A leucine on a helix marks the middle of this binding site, with nonpolar neighbours beside it and acidic side chains around the edge. The target is a DUF2007 domain-containing protein from a Gammaproteobacteria bacterium, possibly one domain of a longer chain, and the binder is a nanobody. All structures and effects on binding described here are computed, not measured.

Target sequence: MFSRIAYSTDIAEFVLMTALLRDHGIEVLDMMRAGHVSIAGVDHGFYVQVPESQMIKARRWLTDSEFSHCVITEKTG

Starting nanobody: QVQLQESGGGLVQSGGSLRLSCAASRNIDRIYLVGWYRQAPGNQRELVASIIRSGLAAYVDSVKGRFTISRDIAENTVYLQMNSLNPEDTAVYYCKGYEFSEDSTPKYWGKGTQVTVSS

In silico complex, binder last:
């Protein structure tokens, strides 16, 4: 089961977040499998998706990086 | 506000190498992400490689193993080393900077530098 932990409308940010997580042994769903289905005018962004078992670790790595602004938080943060 | 200037383009034979430079008019530490893009005639600009302030880099599949992006904080410059060039790498190469800002996310394009790879 994969969960969305970050979002960006910018492909450069998306590919770098993916590289960061994979460098730390976290599985990241690739663009072909991530379900980034854009209906015209609805969603043109990229979700970073990881296994639920790695969610906390993955979110921590992104929060401690230059991509903290991309992290989707479950609570007020 | 921030000015980006590409240089290092030119004509090179297939299998050759070039190093592109993207020099910033301000301290490059204000730019958290730099991306190299390229555009061939009739195509959209496409990402080639990107690097964040910490030095983590990412590449598109078509250039992995051949291109290396790096940054030099002291020189306020991001480099793209391009090896094993082939004619399909022919394009105008642009650098794009992403700056931290309060309410906006300023993004700056350079003017571009032409890279031509002959057979």
């Amino acid at each position: 089961m994969f969960s969305r932990i970050a979002y960006s409308t910018d492909i450069a940010e998306f590919v770098l977040m993916t590289a960061l997580l994979r460098d730390h042994g976290i599985e990241v769903l690739d663009m072909m499998r991530a379900g980034h289905v854009s209906i015209a005018g609805v969603d043109h962004g990229f979700y970073v998706q990881v296994p639920e078992s790695q969610m906390i670790k993955a979110r921590r790595w992104l929060t401690d990086s230059e991509f903290s602004h991309c992290v989707i938080t479950e609570k007020t943060g | 506000q921030v000015q980006l200037q590409e240089s290092g383009g030119g004509l090179v034979q297939s299998g050759g190498s070039l190093r592109l430079s993207c020099a910033a008019s301000r301290n490059i530490d204000r730019i958290y992400l730099v991306g190299w893009y390229r555009q061939a005639p009739g195509n959209q600009r496409e990402l080639v490689a990107s690097i964040i302030r910490s030095g983590l880099a990412a590449y598109v599949d078509s250039v992995k193993g051949r291109f290396t992006i790096s940054r030099d904080i002291a020189e306020n410059t991001v480099y793209l080393q391009m090896n094993s060039l082939n004619p399909e790498d022919t394009a105008v190469y642009y650098c794009k900077g992403y700056e931290f800002s309060e309410d906006s996310t300023p993004k700056y394009w350079g003017k571009g530098t032409q890279v031509t790879v002959s057979s």

Residues are numbered sequentially along each chain, without an antibody numbering scheme. In the starting model, the nanobody's Leu33, Ser50, Ile52 and Ala58 surround that leucine, the target's Leu16. Nearby, binder Leu47 covers target Ile11, Ala12 and Val15, and binder Leu56 meets target Leu20. Binder Lys96 and Tyr98 engage target Asp10, while binder Tyr32 hydrogen-bonds to target Glu13. This design is the first lead.

## Design 1: S50I

With S50I in CDR2, predicted affinity decreases. The binder's Ser50 lies against target Leu16, which might seem to invite a hydrophobic replacement, but the isoleucine variant cannot be placed reliably on the target. There may be too little room for a larger, branched side chain.

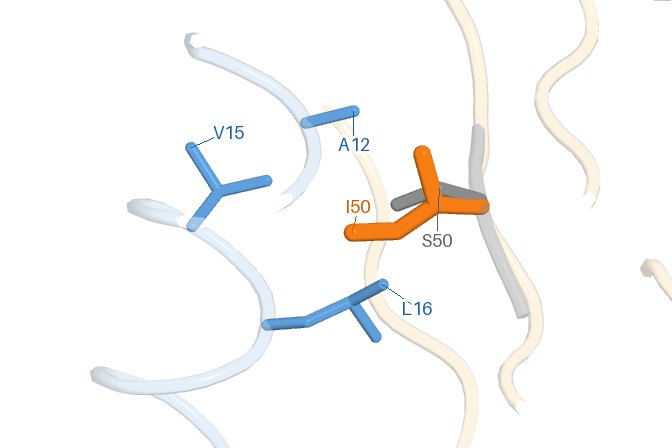
S50I (old side chain gray, new one orange) is laid onto the earlier pose near target Ala12, Val15 and Leu16 (blue). Here and below, any dashes link polar atoms that lie close in one sampled model; the description keeps to bonds found in a majority of the models.

## Design 2: L56V

L56V, also in CDR2, leaves predicted affinity about the same. The shorter valine keeps leucine's contact with target Leu20 and adds Ala19, while the backbone of binder Arg53 gains a hydrogen bond to target Glu66. These additions bring no clear benefit, and the starting design remains the lead.

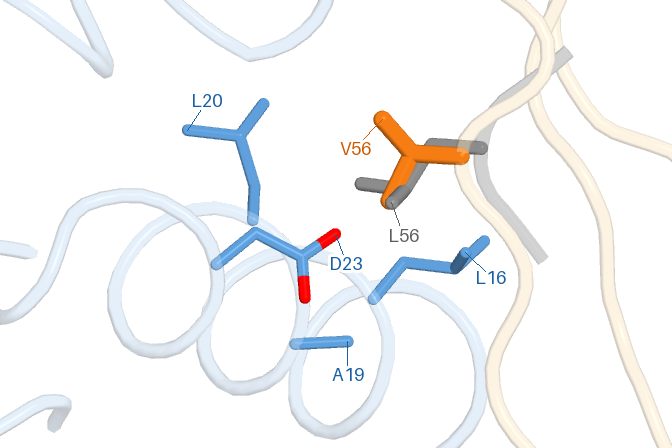
L56V is shown with target Leu16, Ala19, Leu20 and Asp23.

## Design 3: I52S

The CDR2 substitution I52S makes the modelled interaction much stronger. Isoleucine rests against target Leu16, Glu66 and Phe67; serine gives up that packing and hydrogen-bonds to Glu66. Binder Ser54 now bonds to Glu66 too, and binder Ser50 settles against target Ala12, bonding to its backbone.

A carboxylate is better served by a hydroxyl than by a hydrocarbon, and the smaller side chain probably also lets the loop sit closer. This design becomes the current lead.

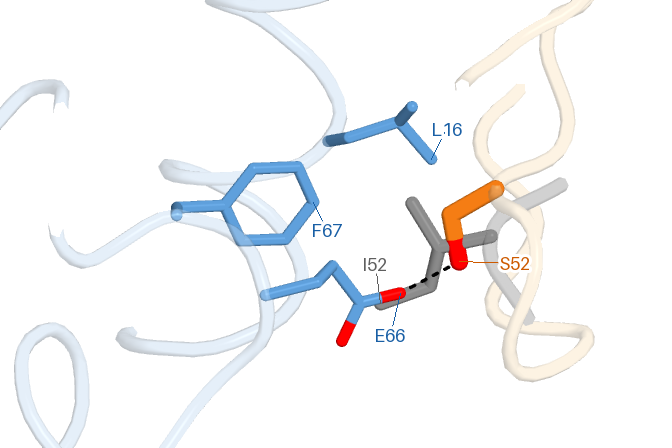
I52S is shown with target Leu16, Glu66 and Phe67.

## Design 4: L56I

Carrying L56I, the nanobody is far less likely to bind, by the model. In the current lead, binder Leu56 spans target Leu16, Leu20 and Phe67, whereas the isoleucine variant has no dependable bound arrangement. The two residues are isomers, so shape is the likely issue: branching next to the backbone may fit this particular arrangement poorly.

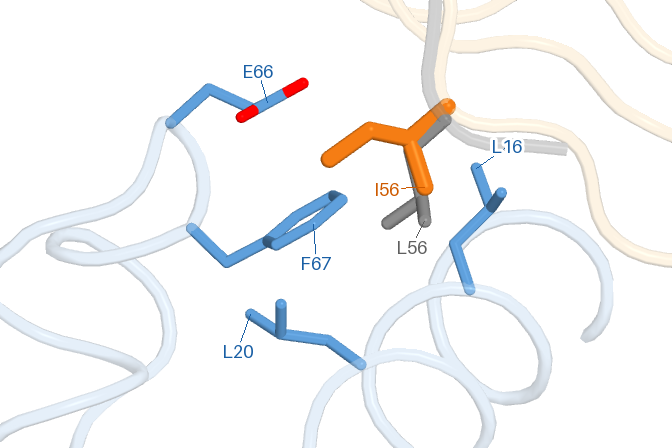
L56I is laid onto the earlier pose beside target Leu16, Leu20, Glu66 and Phe67.

## Design 5: L56V

L56V is now made alongside Ser52, and predicted affinity decreases sharply. The model no longer settles on a complex, although the same substitution was neutral in the starting design. With binder Ile52 gone, Leu56 has taken up contact with target Leu16 and Phe67, a role that valine may be too short to fill.

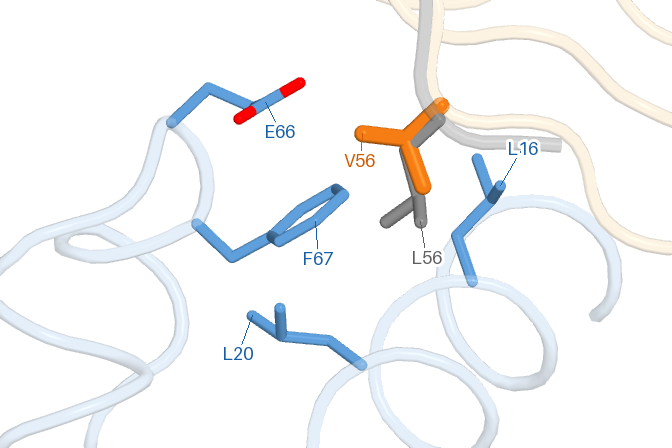
L56V is laid onto the earlier pose beside target Leu16, Leu20, Glu66 and Phe67.

## Design 6: S52L, A58N, T105I

Combining S52L and A58N in CDR2 with T105I in CDR3 greatly weakens the modelled interaction, and the binding geometry becomes uncertain. Leucine cannot reproduce Ser52's hydrogen bond to target Glu66. Asparagine brings a polar amide to where Ala58 meets target Val15 and Leu16. Thr105 has no steady contact in the lead, so the CDR2 changes are the likelier causes, though none is isolated.

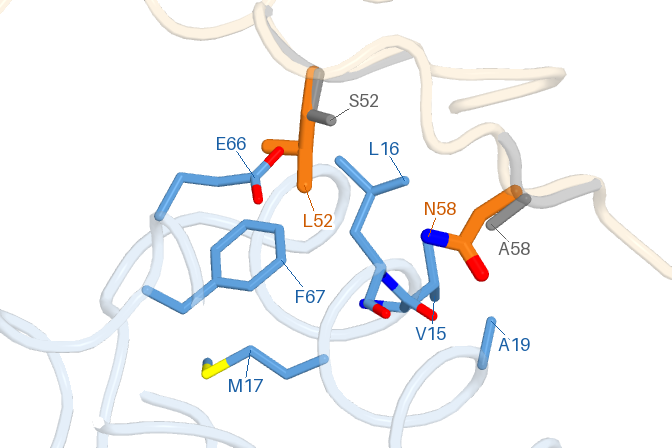
S52L and A58N are laid onto the earlier pose near target Val15, Leu16, Glu66 and Phe67.

## Design 7: L56F, K96L, E102Q

Predicted affinity falls steeply with L56F in CDR2 plus K96L and E102Q in CDR3. No trustworthy complex emerges. Leucine at binder position 96 removes the charge needed for the salt bridge with target Asp10, and phenylalanine adds bulk against target Leu16, Leu20 and Phe67. Binder Glu102 has no lasting contact to lose. This design cannot apportion the damage.

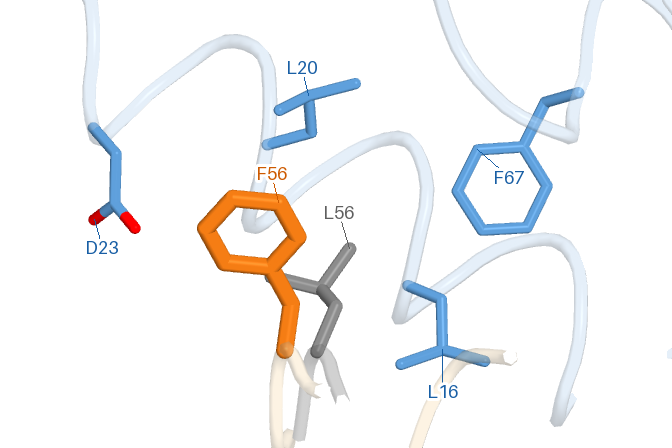
L56F is laid onto the earlier pose beside target Leu16, Leu20, Asp23 and Phe67.

## Design 8: S50R, K96R, S101I

S50R in CDR2, together with K96R and S101I in CDR3, makes binding much less likely, by the model, which finds no convincing placement. Arginine is a large, charged replacement for Ser50, tucked against target Ala12 and Leu16. K96R keeps the charge facing target Asp10 but alters its geometry, and Ser101 makes no consistent contact. Crowding at position 50 would agree with design 1, but remains an inference.

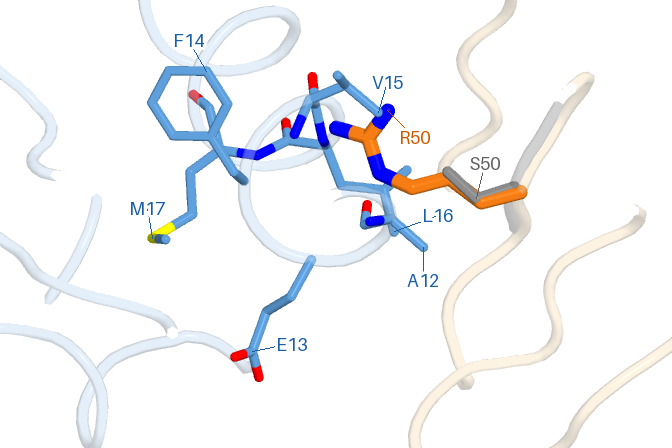
S50R is laid onto the earlier pose near target Ala12, Glu13, Val15 and Leu16.

## Design 9: L56F

With L56F alone, the modelled interaction gets much weaker. Leucine's fit against target Leu16, Leu20 and Phe67 gives way to an unresolved binding mode, perhaps because a rigid ring cannot occupy the same space. This substitution would suffice to explain design 7, which therefore says little about binder Lys96.

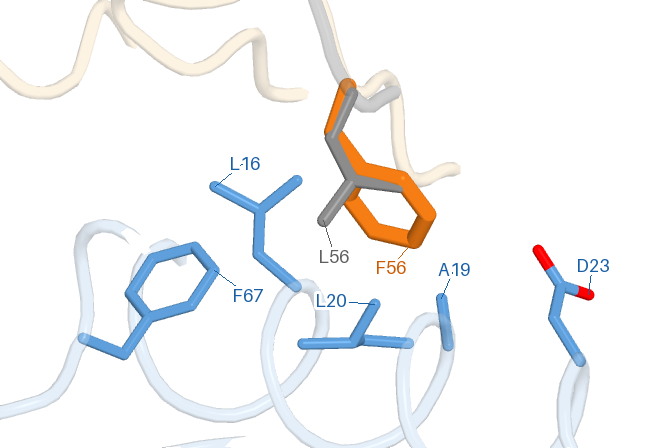
L56F is laid onto the earlier pose near target Leu16, Ala19, Leu20 and Phe67.

## Design 10: I51D

I51D in CDR2 brings a large decrease in predicted affinity and leaves the nanobody without a well-defined position. Binder Ile51 only grazes target Leu16, so contacts do not explain the result. This residue usually points into a nanobody's core, where a charge could disturb the support for CDR2.

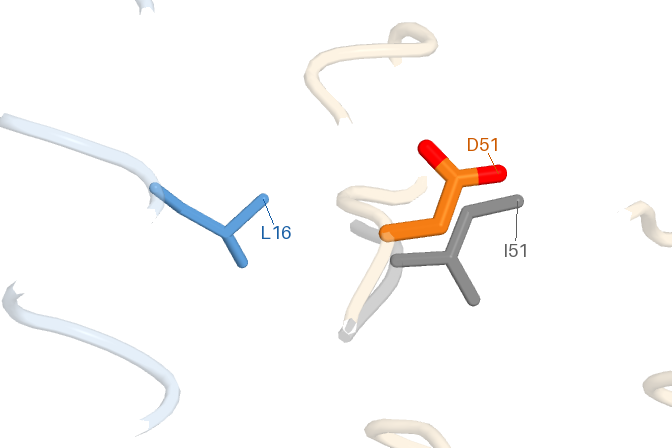
I51D is laid onto the earlier pose next to target Leu16.

## Design 11: Y32L

By the model, the CDR1 variant Y32L is far less likely to bind. Binder Tyr32 hydrogen-bonds to target Glu13 and lies against Glu66, Phe67 and His69, tying the helix to the neighbouring residues. Leucine offers neither a hydroxyl nor a broad, flat ring, which may be why no reliable complex is found.

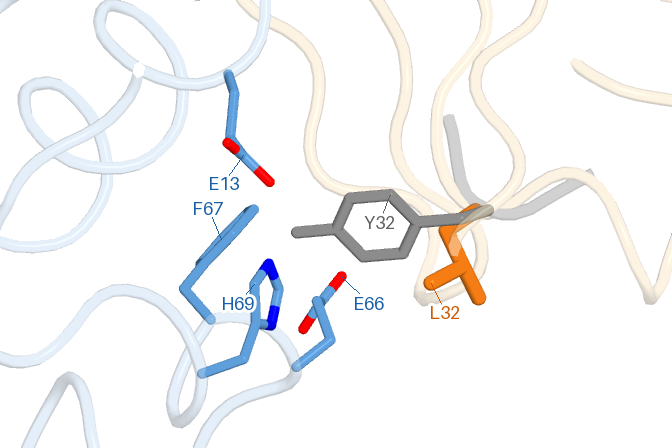
Y32L is laid onto the earlier pose among target Glu13, Glu66, Phe67 and His69.

## Design 12: L33E, I51Q, S101A

The modelled interaction weakens greatly under L33E in CDR1, I51Q in CDR2 and S101A in CDR3, and the docking is left in doubt. Binder Leu33 touches target Glu13 and Leu16, so a glutamate there would face both a like charge and a hydrocarbon. Glutamine makes the probably buried position 51 polar, while Ser101 has no regular partner on the target. The effects cannot be separated.

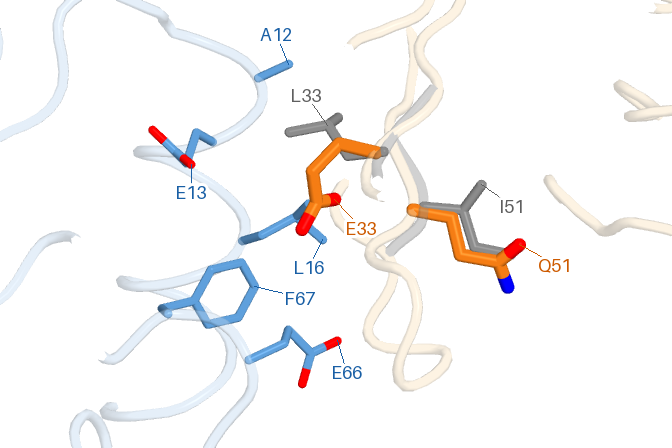
L33E and I51Q are laid onto the earlier pose near target Ala12, Glu13, Leu16 and Phe67.

## Design 13: S52R

After S52R, predicted affinity is far lower. Arginine might be expected to turn Ser52's hydrogen bond with target Glu66 into a salt bridge, yet the model gives no credible complex. Complementary charge apparently cannot compensate for excess size at this position.

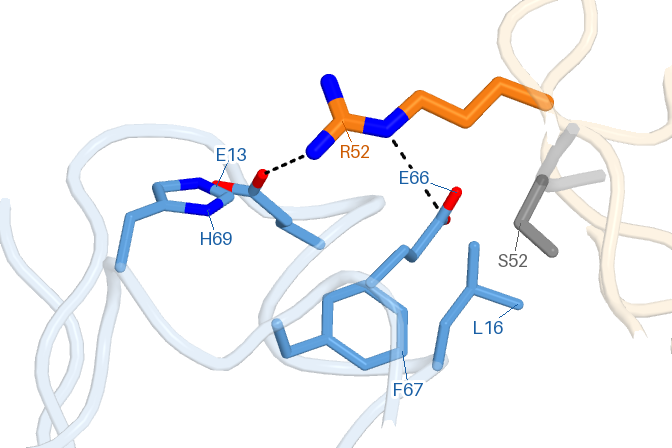
S52R is shown with target Glu13, Leu16, Glu66, Phe67 and His69.

## Design 14: S52Y, A58L, S104R

A design with S52Y and A58L in CDR2 and S104R in CDR3 is much less likely to bind, by the model, and its orientation is undetermined. Tyrosine retains a hydroxyl but holds it much farther out than the serine that bonds to target Glu66. Leucine enlarges Ala58 against target Val15 and Leu16, and Ser104 lacks a stable contact. Crowding is plausible, though no single substitution can be blamed.

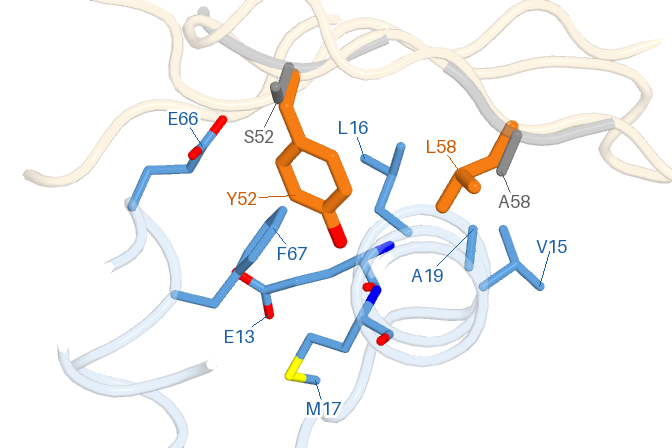
S52Y and A58L are laid onto the earlier pose near target Val15, Leu16, Glu66 and Phe67.

## Design 15: S54G

The modelled interaction is essentially unchanged by S54G in CDR2. Binder Ser54 bonds to target Glu66 through both side chain and backbone, and glycine keeps the backbone bond. The hydroxyl thus appears dispensable here. The lead is still design 3.

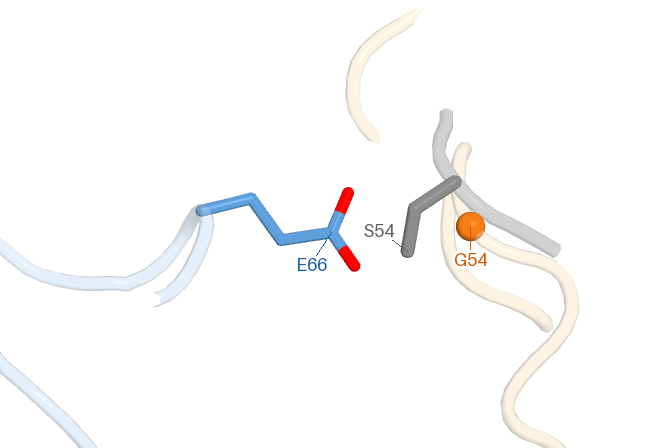
S54G is shown with target Glu66.

## Design 16: Y98H

Predicted affinity increases with Y98H in CDR3. Like tyrosine, histidine lies against target Asp10 and hydrogen-bonds to it. Elsewhere, binder Leu33 gains contact with target Ala12 and binder Phe100 with target Glu66, while binder Ser50 loses its bond to the Ala12 backbone.

The smaller ring may let the nanobody settle differently while still satisfying the aspartate. This design, with Ser52 and His98, becomes the current lead.

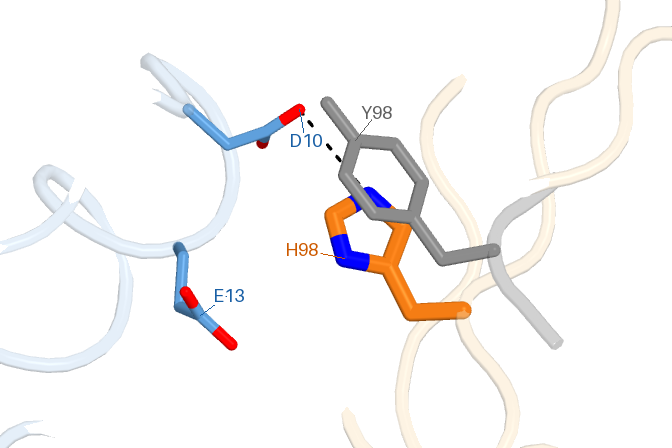
Y98H is shown with target Asp10 and Glu13.

## Design 17: I28S, L56I, A57T

With I28S in CDR1 and L56I and A57T in CDR2, the modelled interaction gets stronger. Binder position 28 makes no steady contact before or after, and position 57 still only brushes target Leu16 and Ala19. Ile56 keeps the leucine's contacts with target Leu16, Ala19 and Leu20. Binder Ser52 adds packing against target Glu66, and binder Leu47 loses target Val15.

These small shifts do not explain the gain, and no one substitution earns the credit. L56I was very damaging in design 4, but the leucine it replaces here no longer contacts target Phe67, and the surrounding sequence differs. Either could make isoleucine acceptable. All three substitutions are kept.

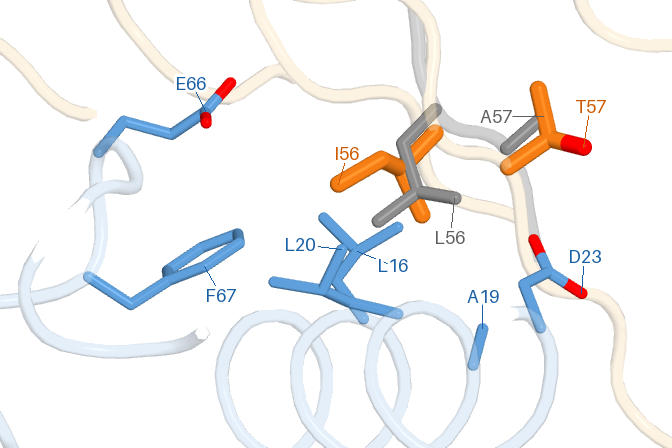
L56I and A57T are shown with target Leu16, Ala19, Leu20, Glu66 and Phe67.

## What the predictions favor

Design 17 is the best overall. It carries I28S, I52S, L56I, A57T and Y98H, has a confidently modelled interface, and is far more likely to bind than the starting nanobody, by the model.

Final nanobody: QVQLQESGGGLVQSGGSLRLSCAASRNSDRIYLVGWYRQAPGNQRELVASISRSGITAYVDSVKGRFTISRDIAENTVYLQMNSLNPEDTAVYYCKGHEFSEDSTPKYWGKGTQVTVSS

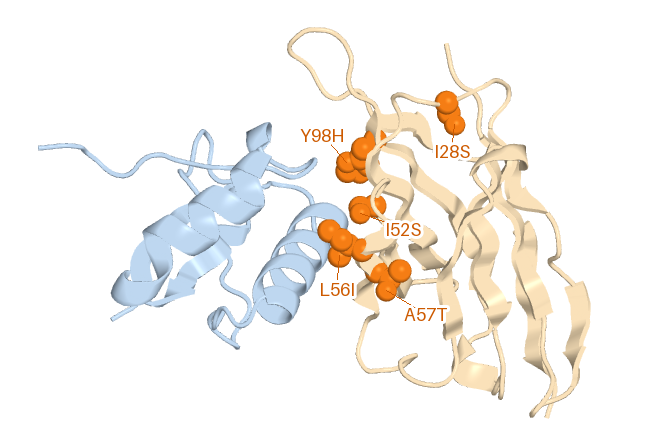
The whole final complex is shown with the target pale blue, the binder pale orange and the side chains that differ from the start as orange spheres.

The predictions favor a close nonpolar fit over the target's helix, from Ile11 to Leu20, supplied by binder Leu33, Leu47, Ile56 and Ala58 alongside a small Ser50. Position 56 suits an aliphatic side chain, with the best shape depending on its neighbours.

The target's acidic residues call for well-placed hydrogen-bond donors. Glu66 is served by a small serine at binder position 52 and the backbone of positions 53 and 54. Glu13 and His69 pair with binder Tyr32, with Phe100 adding cover over Glu66 and His69. Asp10 takes a salt bridge from binder Lys96, whose importance is not tested alone, and prefers histidine to tyrosine at position 98.

In the binder, the predictions argue against bulk at positions 50 and 52, even when the charge is complementary, and against phenylalanine at 56, a charge at 51 or giving up the tyrosine at 32 for leucine.